Engineer: The target is the UPF0235 protein KDA68_10360 from a Planctomycetaceae bacterium. Its sequence is: MSDLPPYLEAHPDGVLVTVQARAGGSRNAITETQGDALKMMVTQVPEKGKANKVLCEVLARGLGLRKSQVELISGETSPRKKFLIRGTTVDELALRLASN

The binder is an antibody Fv, numbered sequentially along each chain, and starts as: VH: EVQLLESGGGLVQPGGSLRLSCAASGFIFLRPLMMWVRQAPGKGLEWVSGIAQFNGHAVYADSVKGRFTISRDNSKNTLYLQMNSLRAEDTAVYYCAYDPTAIIDDDELDIWGQGTMVTVSS VL: DIQMTQSPSTLSASVGDRVTITCRASQSIDDNLAWYQQKPGKAPKLLIYKADNLASGVPSRFSGSGSGTEFTLTISSLQPDDFATYYCQQDEEWFTFGQGTKVEIK

Folding the sequences together gives this model.
């Protein structure tokens, strides 16, 4: 019943995903899927909005989503962020994240 | 240095099947999305299919949905395209490539294979 | 699907000319547009990503601009190596290529 990642929450419009982000890394990637947040890295140093936009795009492509499905909801200036992913379910995303 | 090499093309009759392979050397498993793009002789580029980083979701162009299956074997660093129910209009050079969004690192911005030719003819 | 329309389909130009190619999207794609160069018998080569970012190793005479629905690729001074076919590609909603623009020697 409860093998679902804790960073996935149901939302009326889809799924909320909690992300821990690191800027200035060596790659643009989803780096860890275990734990209380989905860990991500981007190579961009912080510049208003650019790192966040890259995070949305990397999240969309890493999960096989359209870019239009992913929206930053909170944490614009924080390494801990929440994204809304539309048109999906917690179970569907959990399945996609379990492969590695 | 990452390189992509397609293989498995050839001549096949309409209704037949063919399996393409794309071998990646230096492939890094954490890439967000890989894809197949085709080009009919004398025509433009057409996206065919993509597969996400975690192998949990495949996406297809409407023209091939239900007939083609994309997959990847991470232990072999290989991307596959199974093509069934082939039609004359599937005749093209097939390329494997990274999605431009996934190609944000400078070292990997220009990664396409050289292509493999598929001819569907009666 | 998002339709991508390039203009012109074919362009004749001389070495040294400024060349401009336009790509229009059927709906907004923000800055999610790439430009590719392709020569006969070769795989496409990425020139521009995210509308206006020059890919590594691409000469500075290439530039991109635009957002939303209208985008432009510019070659500031055409060189012999630039005679090729150019494609735009959107990646906002999966992927769609424009039909291509062939740049030919005048």
């Amino acid at each position: 019943m409860s093998d679902l990642p804790p960073y996935l929450e149901a939302h009326p419009d889809g799924v909320l995903v909690t992300v821990q982000a690191r800027a200035g890394g060596s790659r643009n990637a989803i780096t860890e899927t275990q734990g209380d947040a989905l860990k991500m890295m981007v190579t961009q140093v912080p510049e208003k909005g650019k790192a966040n936009k890259v995070l949305c795009e990397v999240l969309a492509r890493g999960l096989g989503l359209r870019k239009s499905q992913v929206e930053l909801i909170s944490g614009e200036t924080s390494p801990r962020k929440k994204f809304l992913i539309r048109g999906t379910t917690v179970d569907e995303l959990a399945l996609r994240l379990a492969s590695n | 240095e990452v390189q992509l090499l397609e293989s498995g093309g050839g001549l096949v009759q309409p209704g037949g099947s063919l399996r393409l392979s794309c071998a990646a050397s230096g492939f890094i498993f954490l890439r967000p999305l890989m894809m197949w793009v085709r080009q009919a002789p004398g025509k433009g580029l057409e996206w065919v299919s993509g597969i996400a980083q975690f192998n949990g979701h495949a996406v297809y162009a409407d023209s091939v949905k239900g007939r083609f299956t994309i997959s990847r074997d991470n232990s072999k660093n290989t991307l596959y395209l199974q093509m069934n129910s082939l039609r004359a209009e599937d005749t093209a050079v097939y390329y494997c490539a990274y999605d431009p969004t996934a190609i944000i690192d400078d070292d990997e911005l220009d990664i396409w294979g050289q292509g493999t030719m598929v001819t569907v003819s009666s | 699907d998002i339709q991508m329309t390039q203009s012109p389909s074919t362009l004749s130009a001389s070495v040294g000319d400024r060349v401009t190619i336009t790509c229009r999207a059927s709906q907004s794609i923000d800055d999610n547009l790439a430009w590719y160069q392709q020569k006969p018998g070769k795989a496409p080569k990425l020139l521009i990503y995210k509308a206006d970012n020059l890919a590594s190793g691409v000469p500075s005479r290439f530039s991109g601009s635009g957002s939303g629905t209208e985008f432009t690729l510019t070659i500031s001074s055409l060189q012999p190596d630039d005679f090729a076919t150019y494609y735009c590609q959107q990646d906002e909603e999966w992927f769609t290529f424009g039909q291509g623009t062939k740049v030919e020697i005048k």

What is the site like?

Analyst: It spans helices, loops and a short strand, with basic K53, R61, R66, K67 and R96, acidic E57, and nonpolar V58, L63 and L65. Every structure and binding effect here is computed, not measured.

Engineer: Heavy-chain N55, in CDR-H2, rests against target S99. Classify the effect of N55I on binding.

Analyst: Increased, by prediction, so it becomes the current lead. Isoleucine packs against target L63, while heavy-chain Q53 loses its contacts with I30 and G62. A nonpolar side chain plausibly suits the leucine.

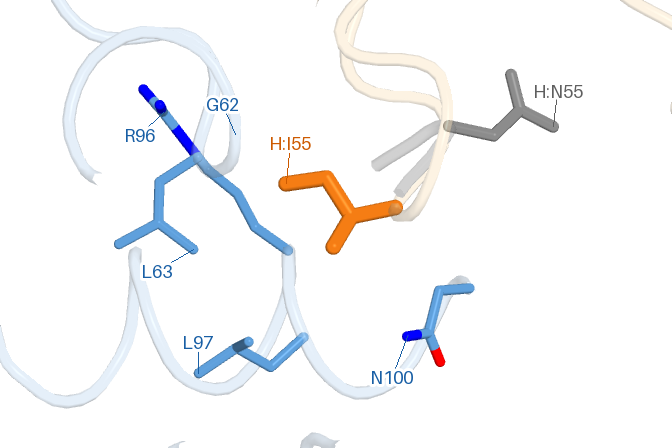
Heavy-chain N55I near target L63 and R96, with the old side chain gray, the new one orange and target residues blue. Throughout, dashed lines are the polar contacts of just the one model drawn; a bond that most other predictions lack is treated as absent in the text.

Engineer: Heavy-chain L33, in CDR-H1, lies against target R61. How would binding shift with L33F?

Analyst: It would probably strengthen, and the current lead now carries both mutations. Phenylalanine also contacts R61, and its ring may offer the arginine a broader surface.

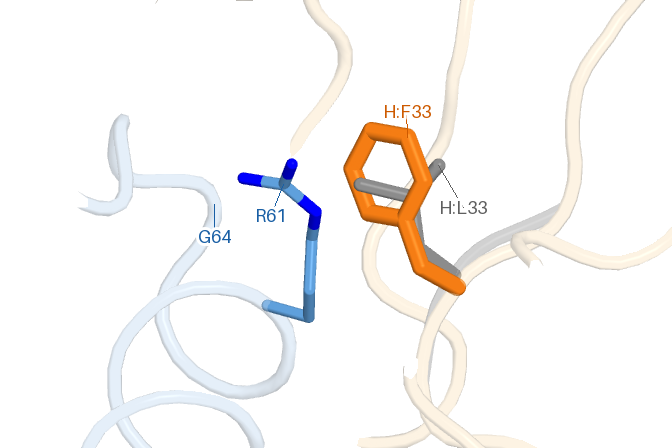
Heavy-chain L33F with target R61 and G64.

Engineer: Heavy-chain H57, in CDR-H2, touches and hydrogen-bonds to target R96. Does H57F give the target a stronger partner?

Analyst: No, a predicted equivalent, so histidine stays. Phenylalanine keeps the packing without the hydrogen bond, which suggests that bond is dispensable.

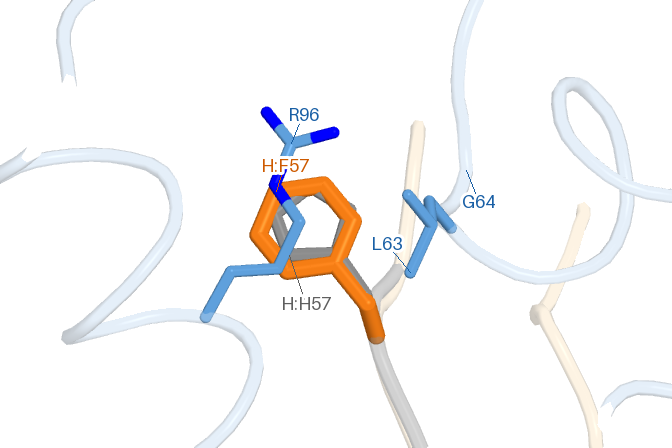
Heavy-chain H57F with target L63, G64 and R96.

Engineer: At that same R96 contact, does heavy-chain H57Y leave affinity intact?

Analyst: Yes, predicted affinity is intact, and the current lead stands. Tyrosine both packs and hydrogen-bonds there, so any of these rings seems adequate.

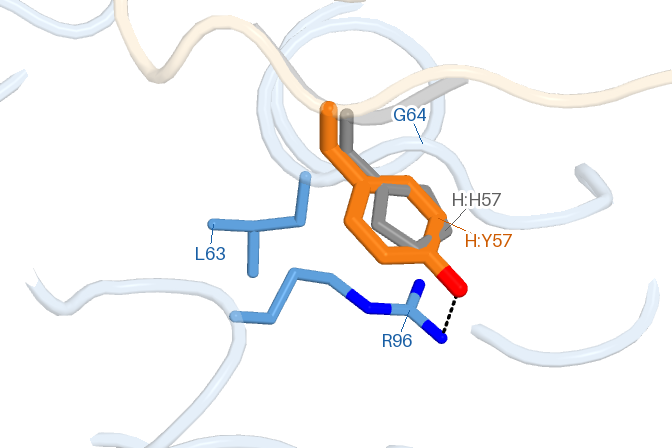
Heavy-chain H57Y with target L63, G64 and R96.

Engineer: Light-chain N32, in CDR-L1, touches and hydrogen-bonds to target K67. Does the N32F mutant gain or lose affinity?

Analyst: It loses predicted affinity and is dropped. The ring lies against E57 and K67 but cannot hydrogen-bond, probably a poor trade between charged residues. Light-chain D30 also loses its salt bridge to K53, though light-chain E92 gains hydrogen bonds to S68.

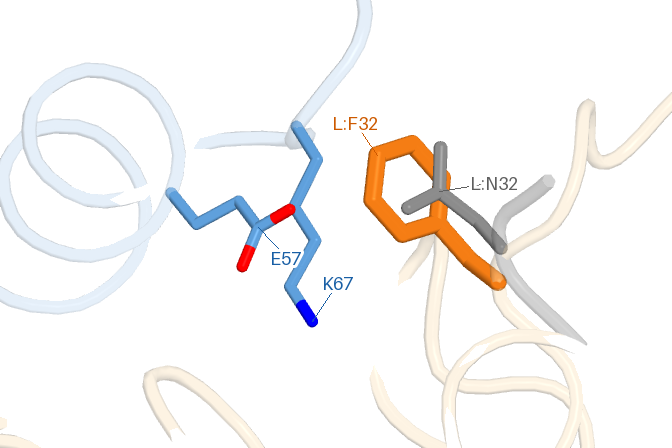
Light-chain N32F with target E57 and K67.

Engineer: Heavy-chain T101, in CDR-H3, contacts target E57 and R61 and hydrogen-bonds to K67. True or false: T101S would outperform the current lead.

Analyst: False, the two are predicted to tie, so threonine stays. Serine only grazes R61 and K67, implying that threonine's contacts add little.

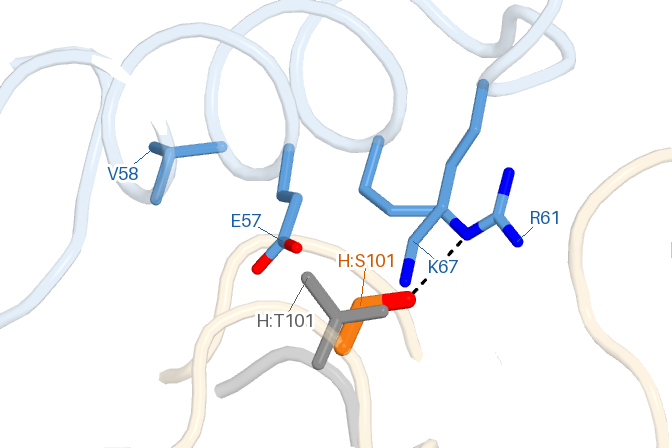
Heavy-chain T101S with target E57, V58, R61 and K67.

Engineer: Heavy-chain F33 touches target R61, and heavy-chain I55 touches L63 and R96. Light-chain D91, in CDR-L3, salt-bridges K67 and hydrogen-bonds to R61 through backbone. Classify heavy-chain F33L and I55V together with light-chain D91V.

Analyst: Predicted binding is sharply decreased, and the mutant is discarded. No reliable bound arrangement emerges. Smaller side chains and a lost charge could each contribute, but this mutant cannot separate them.

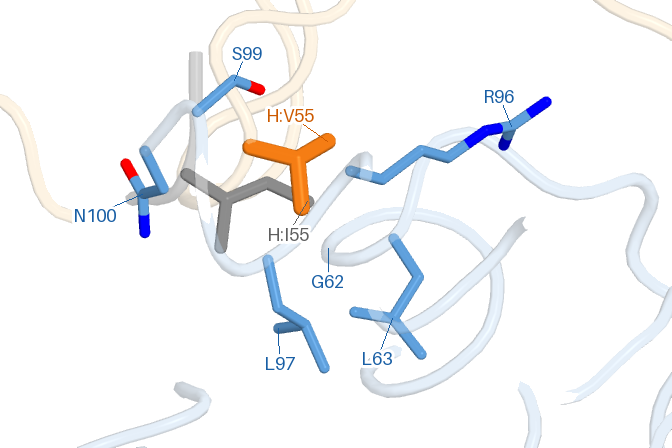
Heavy-chain I55V with target residues including L63 and R96.

Engineer: How would binding shift with light-chain D91W alone, replacing that partner of K67 and R61?

Analyst: It would likely weaken greatly, so aspartate stays. The complex cannot be modelled with confidence. A bulky, uncharged ring probably fits badly where a small acid meets basic residues.

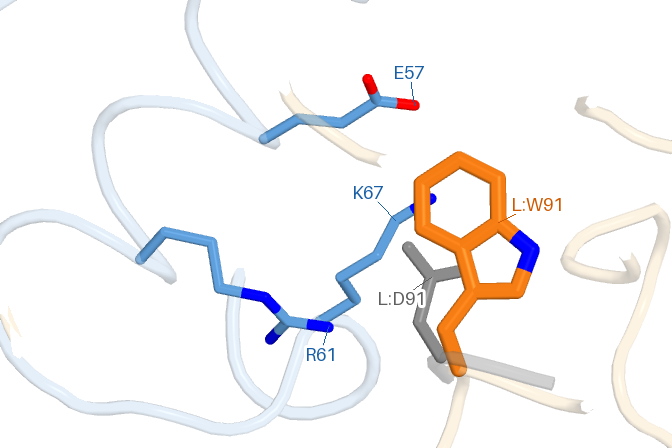
Light-chain D91W with target E57, R61 and K67.

Engineer: Light-chain D30, in CDR-L1, salt-bridges target K53. Does D30Q make a stronger partner?

Analyst: No, an equivalent one by prediction, and it is not kept. Glutamine makes no lasting contact, so this salt bridge looks expendable.

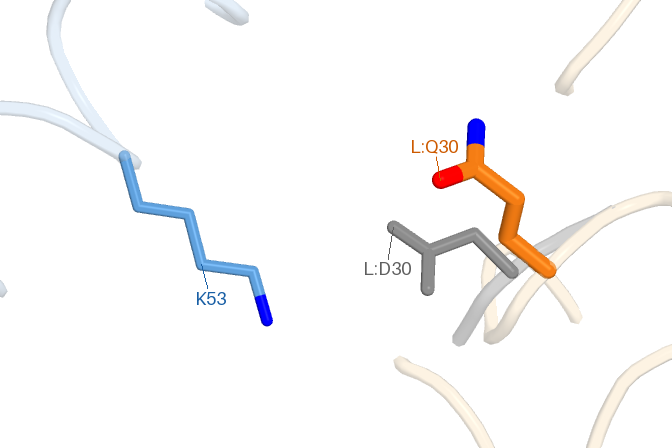
Light-chain D30Q with target K53.

Engineer: Heavy-chain L30 brushes target N28, and heavy-chain I55 contacts L63 and R96. Light-chain E92 touches S68 and makes backbone hydrogen bonds with K67 and S68. Do heavy-chain L30D and I55N plus light-chain E92L leave affinity intact?

Analyst: Yes, modelled affinity holds, and the current lead is unchanged. Aspartate has no stable contact, and asparagine keeps R96 but loses L63. Leucine retains the backbone bonds and adds packing on K67. That might offset losing isoleucine, but the effects are not isolated.

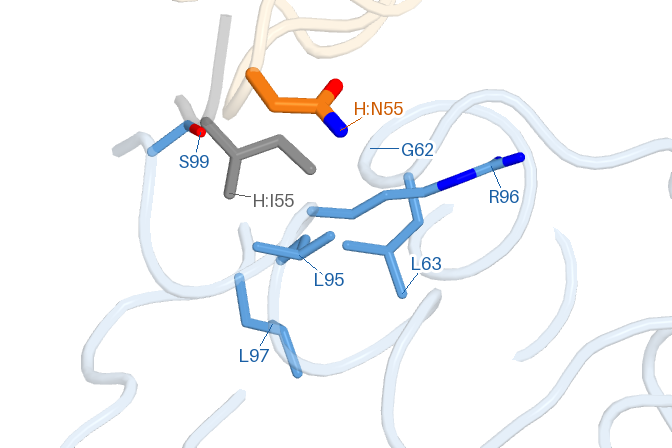
Heavy-chain I55N with target residues including L63 and R96.

Engineer: Back at light-chain D91, which contacts target K67 and R61, does D91R gain or lose affinity?

Analyst: It loses predicted affinity heavily and is set aside, with no dependable pose. Arginine would bring positive charge beside basic residues. Like tryptophan, it is also larger and lacks the acid, so size and charge may both matter.

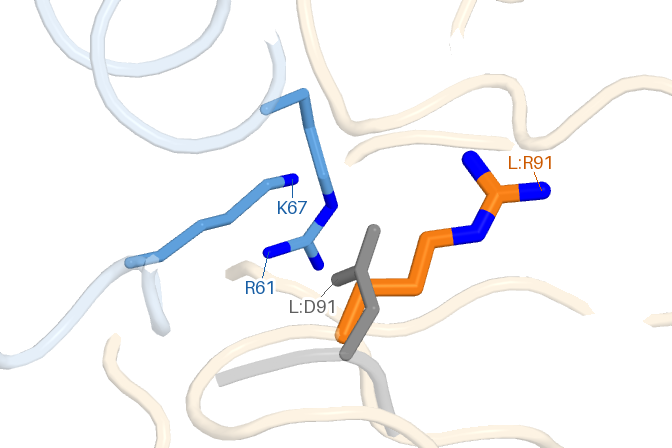
Light-chain D91R, laid onto the earlier design's pose, with target R61 and K67.

Engineer: Heavy-chain F27 grazes target R27. In CDR-L3, light-chain E92 bonds to the K67 and S68 backbone, while light-chain E93 salt-bridges R66 and hydrogen-bonds to S68. True or false: heavy-chain F27L with light-chain E92Y and E93L would outperform the current lead.

Analyst: False, it is predicted to underperform badly and is dropped. Its placement on the target is uncertain. Removing acids beside R66 and K67 is a plausible cause, but no single mutation can be blamed.

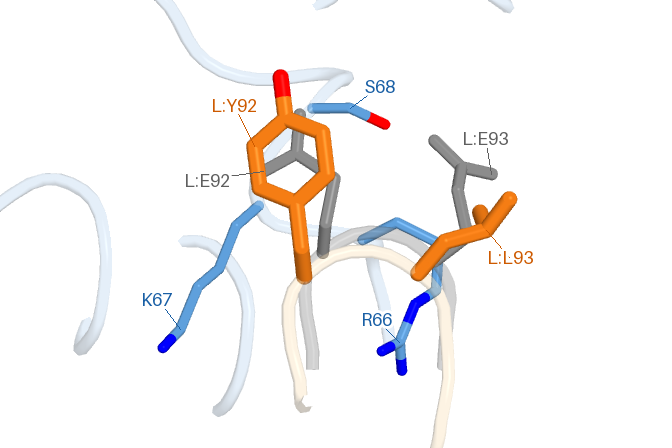
Light-chain E92Y and E93L with target R66, K67 and S68.

Engineer: Heavy-chain F54, in CDR-H2, lies against target I30, T31 and T33. Classify the effect of F54G.

Analyst: Essentially unchanged in the prediction, so phenylalanine remains. Glycine makes a backbone hydrogen bond to N100, and heavy-chain H57 picks up G64. Either these compensate or the ring contributes little.

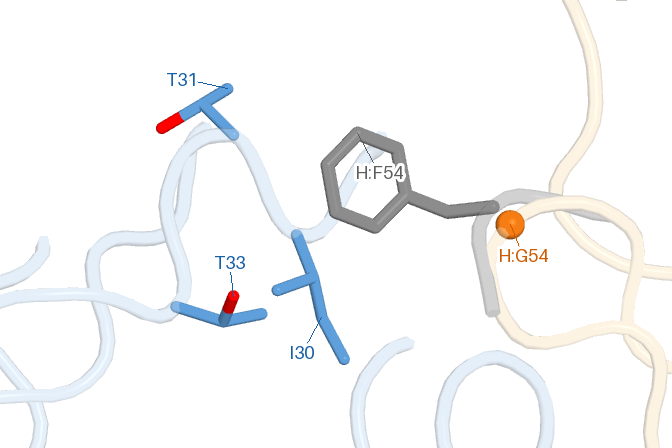
Heavy-chain F54G with target I30, T31 and T33.

Engineer: Heavy-chain F29, in CDR-H1, now only skims target R27. How would binding shift with F29D?

Analyst: It would probably not shift, and the current lead stays. Aspartate finds no steady partner, consistent with a peripheral position.

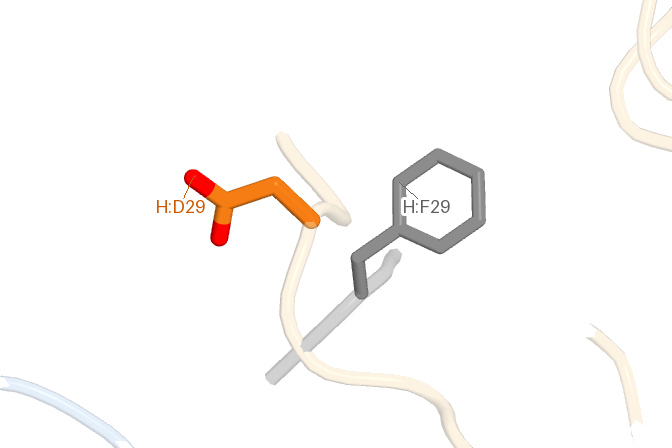
Heavy-chain F29D, with no target residue close enough to draw.

Engineer: Does light-chain E93Y, replacing the glutamate that bonds to target R66 and S68, give a stronger partner?

Analyst: No, a weaker one by prediction, so glutamate stays. Tyrosine packs against L65 and R66 but loses both polar links, and heavy-chain contacts with R96 slip. Packing apparently cannot replace the charge pairing.

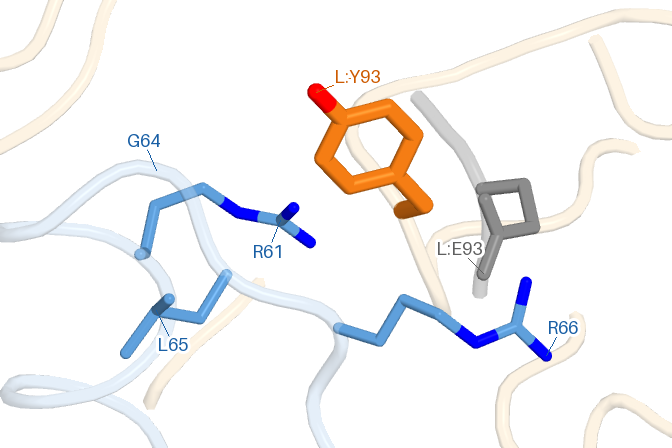
Light-chain E93Y with target R61, G64, L65 and R66.

Engineer: Heavy-chain H57 bonds to target R96, heavy-chain L109 in CDR-H3 has no steady contact, and light-chain E92 bonds to the K67 and S68 backbone. Do heavy-chain H57F and L109E with light-chain E92L leave affinity intact?

Analyst: No, predicted affinity actually increases, making this the current lead. Phenylalanine rests on R96, and glutamate makes no lasting contact. Leucine packs against K67 and S68, keeping the backbone bond to K67. H57F tied alone and E92L tied in another combination, so the contacts leave the gain unexplained.

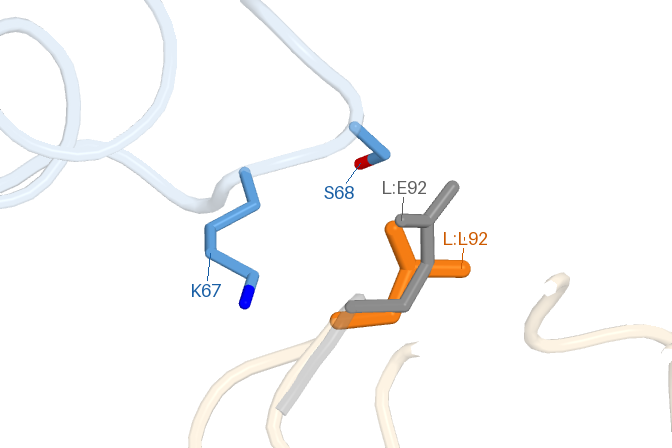
Light-chain E92L with target K67 and S68.

Engineer: Which design is best overall?

Analyst: That one, with heavy-chain L33F, N55I, H57F and L109E and light-chain E92L. It is predicted to bind far better than the start, with a confidently modelled interface. Its sequence is: VH: EVQLLESGGGLVQPGGSLRLSCAASGFIFLRPFMMWVRQAPGKGLEWVSGIAQFIGFAVYADSVKGRFTISRDNSKNTLYLQMNSLRAEDTAVYYCAYDPTAIIDDDEEDIWGQGTMVTVSS VL: DIQMTQSPSTLSASVGDRVTITCRASQSIDDNLAWYQQKPGKAPKLLIYKADNLASGVPSRFSGSGSGTEFTLTISSLQPDDFATYYCQQDLEWFTFGQGTKVEIK

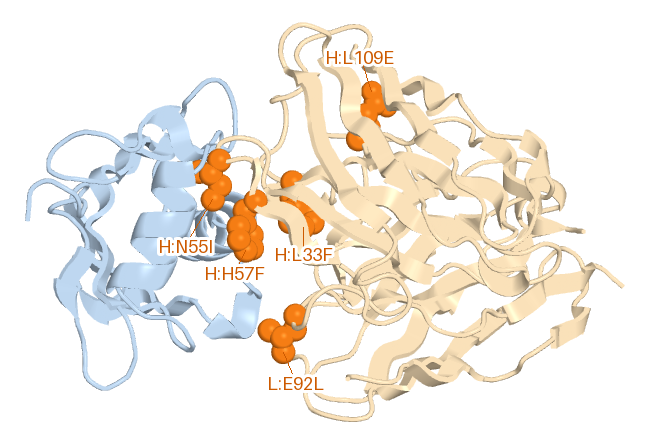
The final complex, with the target pale blue, the binder pale orange and changed side chains as orange spheres.

Engineer: What does this target want from a binder?

Analyst: The predictions favor acidic and polar partners around target R61, R66 and K67: light-chain D91 above all, then light-chain E93 and N32. Heavy-chain D99 and light-chain W94 and F95 also contact this region, though they are untested.

They also favor an aromatic ring at heavy-chain 33 against R61, and isoleucine at heavy-chain 55 against L63. Heavy-chain 57 accepts several rings beside R96, while heavy-chain 29, 54 and 101 and light-chain 30 tolerate the changes tried. The predictions argue against bulk or positive charge at light-chain 91, and against trading the polar bonds of light-chain 32 or 93 for aromatic packing.